# Designing a minibinder along the edge of a thioesterase sheet

An arginine stood out at this site, projecting from a target strand that the binder paired with backbone to backbone. The target was a bacterial thioesterase domain-containing protein, and the binder had 73 residues.

Target sequence: MTDGFAMPVRVYIEDTDAGGIVYYVNYLKFMERARSEWLRELGLNQQTLLDEGTQLVVYRIACRYAKPARLDDALTVTATMANQGRCRMTFEQQVWRDKELLCSATVEIACLSADTLRPKAWPASLDLSVSAH

Starting binder: DDDLNVMYIEMEIFVDGKEITIVVIIEDKDGKVTVPVYFYDEDGNEIDKSDAKVKVKVEVDFLGIPVTVEIEL

Backbone model:
Amino acid sequence: MTDGFAMPVRVYIEDTDAGGIVYYVNYLKFMERARSEWLRELGLNQQTLLDEGTQLVVYRIACRYAKPARLDDALTVTATMANQGRCRMTFEQQVWRDKELLCSATVEIACLSADTLRPKAWPASLDLSVSAH
Amino acid sequence: DDDLNVMYIEMEIFVDGKEITIVVIIEDKDGKVTVPVYFYDEDGNEIDKSDAKVKVKVEVDFLGIPVTVEIEL
């Protein structure tokens, strides 16, 4: 199951070091925005999930930085939900400049009760296994 | 809670044409947050942070706690 999402990101000077290269931490921020916008395409956002007692947390990130992004680059940041378990979800994410892959990542997310911070099953609004098959 | 008291961040980057792997482990033990950072060369051998010449900065939200760990060349 793949619901690809992509969003444009322009690299601004505040994203870069003195040499005009994007700080590694900012790739993580770009990818977080893409996951947040993926939620919005489902009609959700972090606040509505919190109001319903659900908090999503990242607990594992593996990134490969193949090539640098530079000041003024126009990037495409993707988010694909590759797998969903009972209380966990995996995103495969990429950062592209045109047709050039700059960064790839696997991001693992846990579904928690906002009150107890213990893992729980996905709310129906995010249980894609029910709607997919 | 106890089940999610550790977060792992693994980054493969290139420094001067060589691949370096950086592993950041964010741990909450008894209310104390620690962030050990490990560096490995292309062959998987651990190297000292002074030899990596990289500051690690990662801004994440871990269980409602903002954590910053820098990675800079």

All structures and outcomes here came from computer predictions, with nothing measured at the bench. Each mutant was built on the baseline, meaning the best design up to that point, and compared with it.

## Around the target's Arg64

The first mutant had glycine in place of the binder's Glu19, which formed a salt bridge with target Arg64. There was reason to expect binding neither stronger nor weaker. Gly19 made no steady contact, so the bridge seemed dispensable, perhaps because binder Glu12 also paired with that arginine.

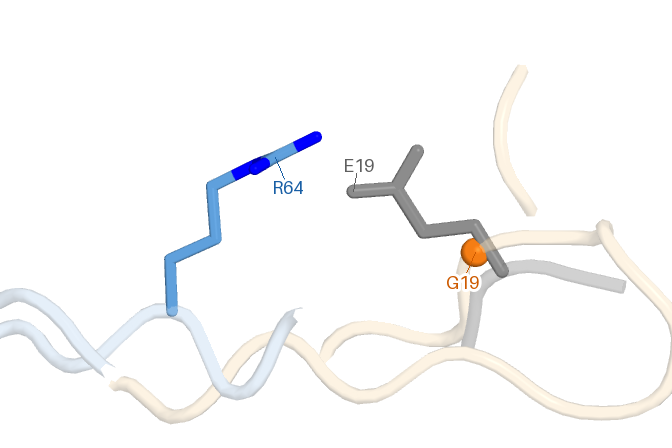
Glycine in place of Glu19 near target Arg64, with the old side chain gray, the new residue orange and the target blue. These views use one predicted model apiece and draw its polar contacts as dashes; the discussion ignores those that don't recur across predictions.

Next came asparagine in place of Phe14, whose ring lay against the same arginine. This variant was predicted to keep the baseline's affinity. Asn14 only grazed target Tyr65, suggesting that the ring's contact contributed little.

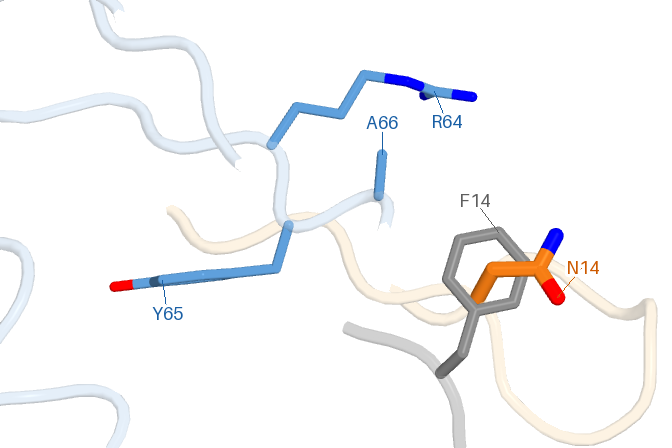
Asparagine in place of Phe14, with target Arg64, Tyr65 and Ala66.

## The paired strand and its flanks

Tryptophan in place of Val58 enlarged a binder side chain that just brushed target Val25 and Leu28. Relative to the baseline, the swap did not alter the modelled association. Trp58 rested on Val25, but binder Glu59 lost its packing there, possibly cancelling any benefit.

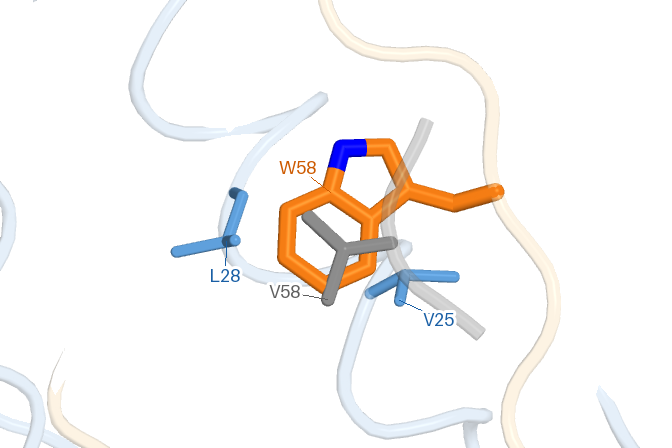
Tryptophan in place of Val58, beside target Val25 and Leu28.

Threonine in place of Ile9 changed a residue on the binder's first strand that lightly touched target Ile61. The computed call was binding sharply down. No reliable pose emerged, and so small a contact hardly explained the loss. A shorter, more polar side chain may have unsettled the hydrophobic packing that positioned the strand.

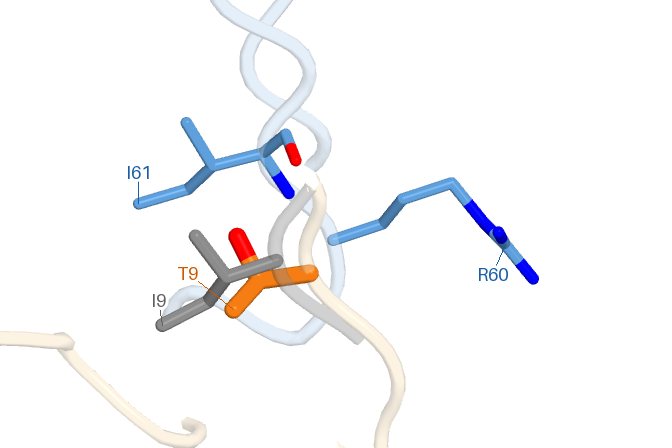
Threonine in place of Ile9, laid onto the earlier pose near target Arg60 and Ile61.

Leucine in place of Glu10 altered a residue that lay on target Ala62 and made backbone hydrogen bonds with Ile61 and Cys63. Predicted affinity turned out essentially unchanged. Leu10 kept all of these contacts, as one might expect where the main chain does the bonding.

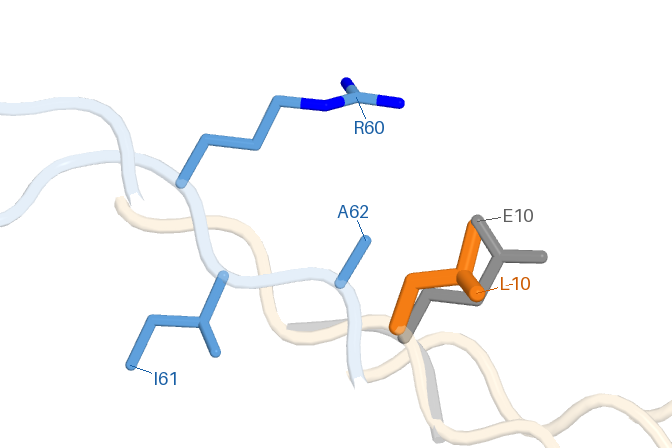
Leucine in place of Glu10, with target Arg60, Ile61 and Ala62.

One mutant combined tryptophan in place of Tyr8, phenylalanine in place of Glu10 and isoleucine in place of Leu63. Besides Glu10's contacts, the binder's Tyr8 had backbone bonds to target Tyr59 and Ile61 and leaned on Arg60, while its Leu63 skimmed target Leu112 and Leu117. Carrying all three, the binder was predicted to bind far worse, and the model could not place it confidently. Bulky neighboring rings might have crowded the strand, but no single swap could be blamed.

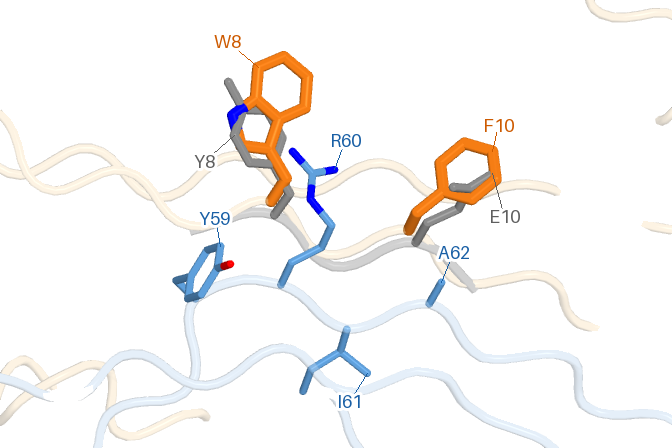
Tryptophan in place of Tyr8 and phenylalanine in place of Glu10, laid onto the earlier pose along target Tyr59 to Ala62.

Alanine in place of Val58 shrank the side chain that brushed target Val25 and Leu28. There was reason to expect much the same binding. Ala58 still grazed Val25. With both large and small residues tolerated, this position looked peripheral.

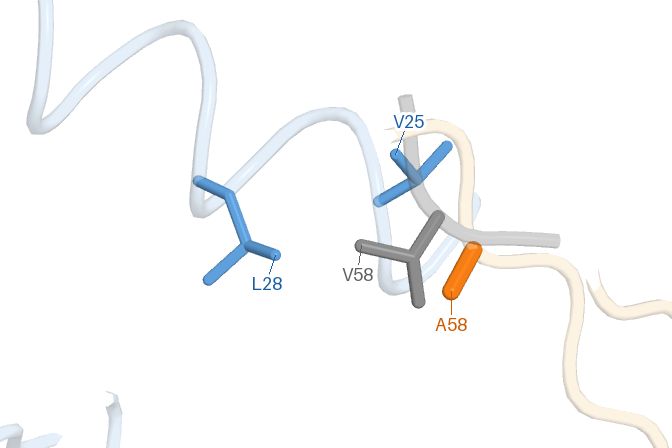
Alanine in place of Val58, beside target Val25 and Leu28.

Tryptophan in place of Leu73 changed the binder's last residue, which sat against target Tyr24. The mutant was expected to hold the baseline's affinity. Trp73 found no lasting partner, while binder Phe14 picked up target Ala66. The terminal contact was apparently expendable.

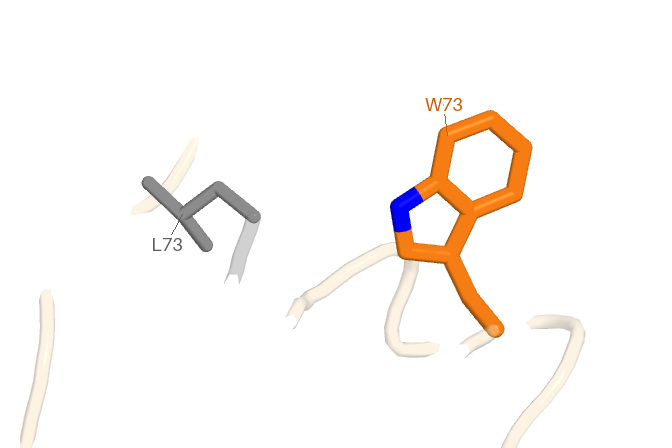
Tryptophan in place of Leu73, with the old binder laid onto the new pose and no target residue close enough to draw.

## The patch around the target's Tyr59

With the starting design still the baseline, phenylalanine in place of Leu4 changed a loop residue nestled against target Tyr59, Ala110, Leu112 and Pro119. The swap strengthened the predicted association, and this mutant became the baseline. Phe4 kept those partners and also reached target Arg88. The broader ring probably covered this mostly hydrophobic patch more fully.

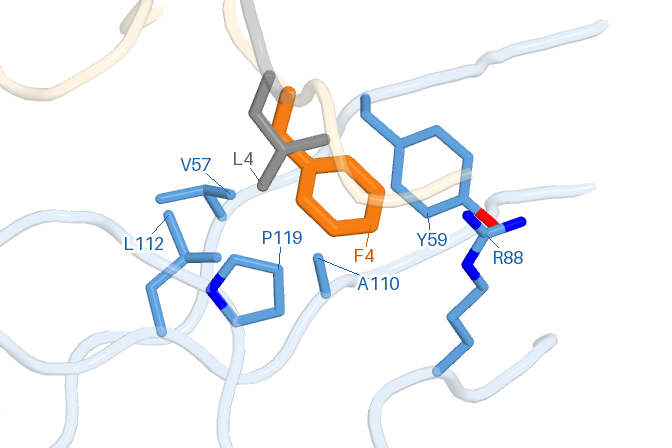
Phenylalanine in place of Leu4, among target Val57, Tyr59, Arg88, Ala110, Leu112 and Pro119.

The next mutant had serine in place of Phe4, isoleucine in place of Met7 and leucine in place of Glu10. Phe4 and Glu10 made the contacts already described, and Met7 lay against target Val58, Tyr59 and Ile61. The computed call was binding steeply down, with no trustworthy pose. Leu10 had been harmless alone, so suspicion fell on the small, polar serine, the branched isoleucine, or both.

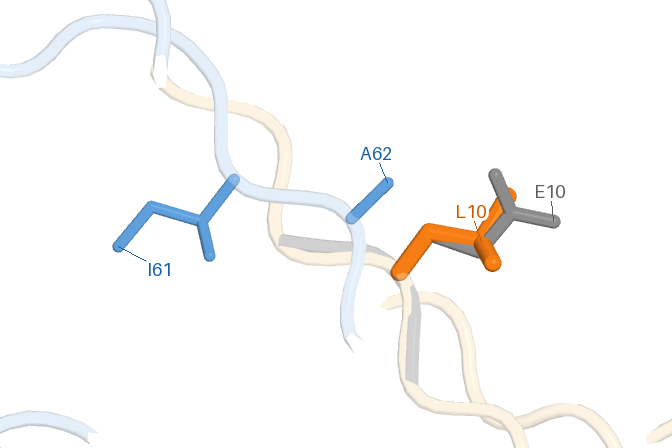
Leucine in place of Glu10, one of this mutant's swaps, with target Ile61 and Ala62.

## Along the strand from the target's Ile61 to Tyr65

Leucine in place of Ile9 revisited the light contact with target Ile61. Modelled affinity came out about level. Leu9 packed against Ile61, and binder Met11 gained target Tyr24. Set beside the threonine result, this suggested that position 9 needed hydrophobic bulk more than an exact shape.

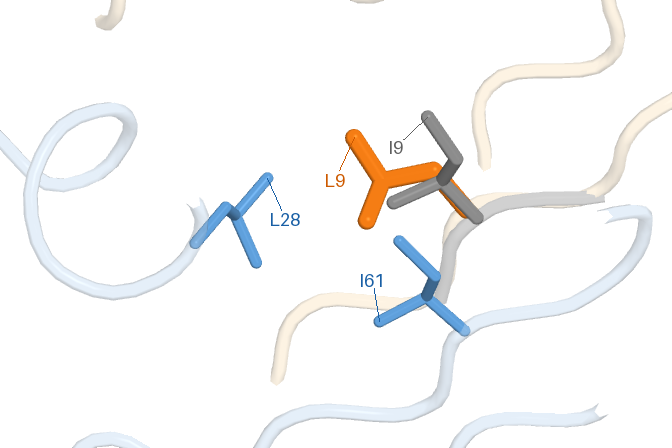
Leucine in place of Ile9, near target Leu28 and Ile61.

Leucine in place of Met11 changed a residue resting on target Tyr65. Carrying it, the binder was predicted to bind like the baseline. Leu11 met the same ring, so either nonpolar side chain seemed adequate.

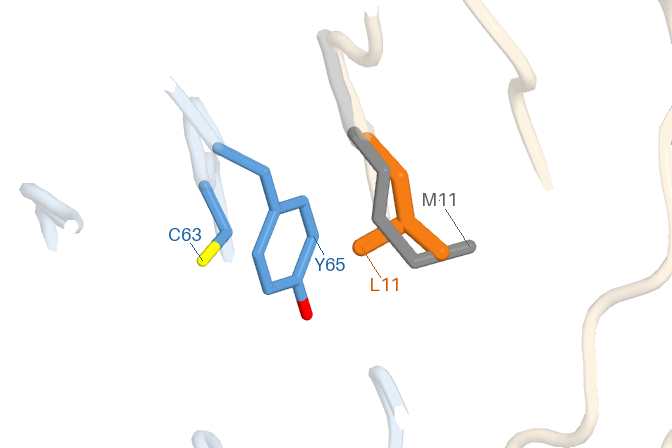
Leucine in place of Met11, with target Cys63 and Tyr65.

Glutamine in place of Glu12 came together with valine in place of Thr34 and asparagine in place of Asp61. Glu12 had backbone bonds to target Cys63 and Tyr65, plus packing and a salt bridge with Arg64, whereas the other two had no steady target contact. There was reason to expect stronger binding, and all three swaps were carried forward. Gln12 kept everything but the salt bridge, and Val34 and Asn61 remained out of contact. The contacts did not explain the gain. Less negative charge or a better-formed binder sheet might have helped, but no swap was tested alone.

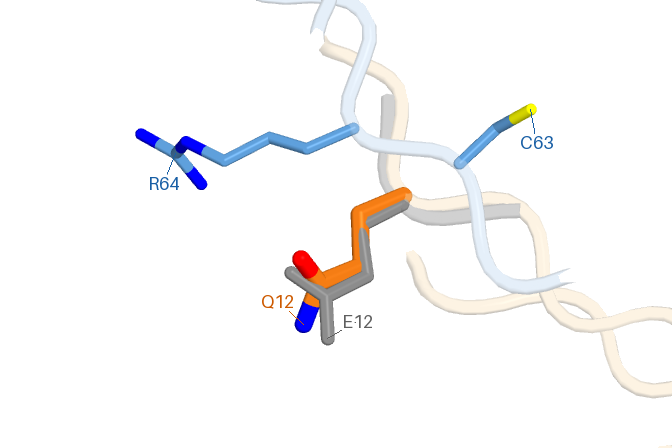
Glutamine in place of Glu12, with target Cys63 and Arg64.

## The rim of the site

Tryptophan in place of Asp1 changed the binder's first residue, which had no stable target contact. This variant was predicted to lose affinity. Trp1 only skimmed target Arg118 and Pro119. The swap may have traded a useful negative charge near basic residues for a large ring with nowhere to bury itself.

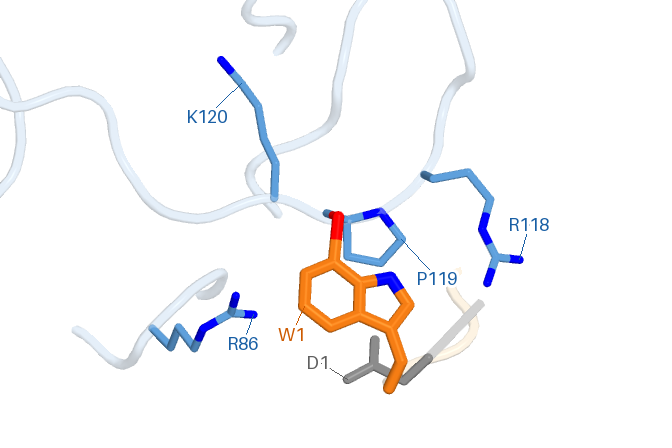
Tryptophan in place of Asp1, near target Arg86, Arg118, Pro119 and Lys120.

Leucine in place of Phe14 removed the ring lying on target Arg64. Relative to the baseline, the computed association hardly moved. Leu14 made glancing contact with target Tyr24, Tyr65 and Ala66. As with asparagine, the ring appeared optional.

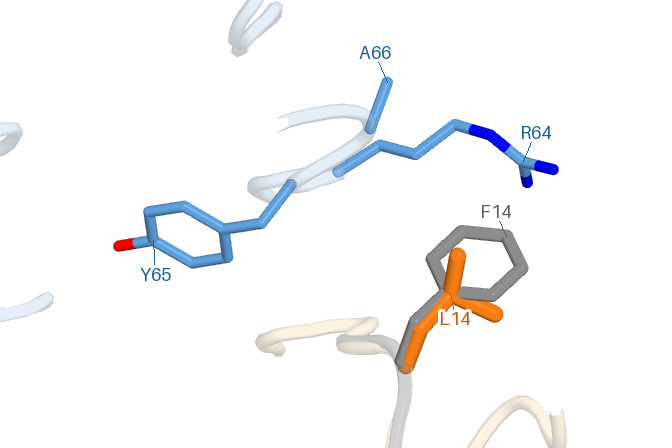
Leucine in place of Phe14, with target Arg64, Tyr65 and Ala66.

Arginine in place of Leu63 changed a binder loop residue that now brushed target Val57 and Leu112. The computed call was binding strongly up, and the swap was kept. Arg63 itself only lightly touched target Gln55, Val57, Leu112 and Leu117, so the larger changes lay elsewhere. Binder Lys53 gained a backbone bond with target Val22, Val54 settled on target Tyr24, and Met11 reached target Cys63. Meanwhile, binder Met7, Glu10 and Glu59 lost packing on target Ile61, Ala62 and Val25, respectively. The arginine may have favored a shifted fit that engaged the binder's fifth strand, though how was unclear.

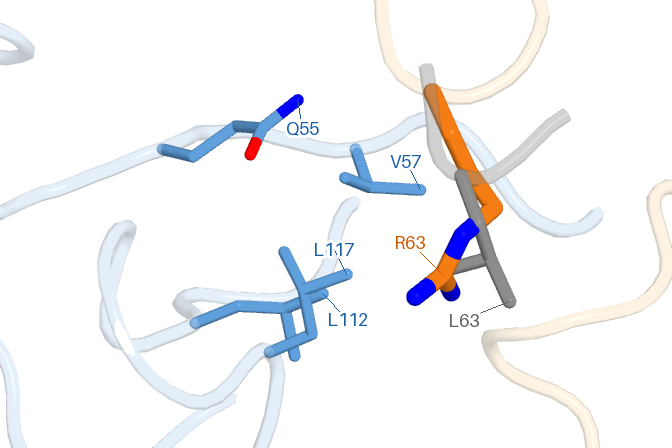
Arginine in place of Leu63, with target Gln55, Val57, Leu112 and Leu117.

## The whole interface

That mutant was the best overall, with a confidently modelled interface and far better predicted binding than the start. It carried Phe4, Gln12, Val34, Asn61 and Arg63.

Final binder: DDDFNVMYIEMQIFVDGKEITIVVIIEDKDGKVVVPVYFYDEDGNEIDKSDAKVKVKVEVNFRGIPVTVEIEL

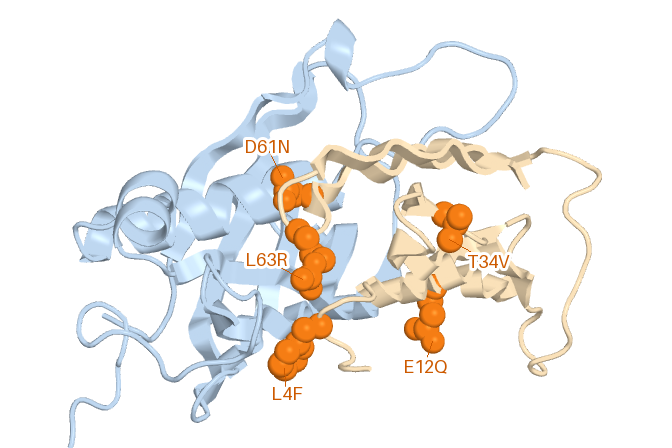
The final complex, with the target pale blue, the binder pale orange and side chains that differ from the start as orange spheres.

The predictions favored a binder whose positions 8, 10 and 12 paired through the backbone with the target strand from Tyr59 to Tyr65. Nonpolar side chains accompanied that pairing: methionine at 7, isoleucine or leucine at 9, methionine or leucine at 11, and isoleucine at 13. An aromatic ring at position 4 suited the patch around target Tyr59 and Leu112.

Arginine was favored at binder position 63, alongside a second contact region. There, binder Lys53 and Lys55 made backbone bonds with the target loop at Val22 to Tyr24, and Val54 and Val56 lay on Tyr24. Salt bridges joined binder Lys55 to target Asp17 and binder Glu59 to target Lys29.

Binder positions 14, 19, 58 and 73 tolerated the swaps tried, and neither salt bridge to target Arg64 looked individually necessary. The predictions argued against threonine at 9 and tryptophan at 1. They also warned, without singling out a swap, against combining Trp8, Phe10 and Ile63, or Ser4, Ile7 and Leu10.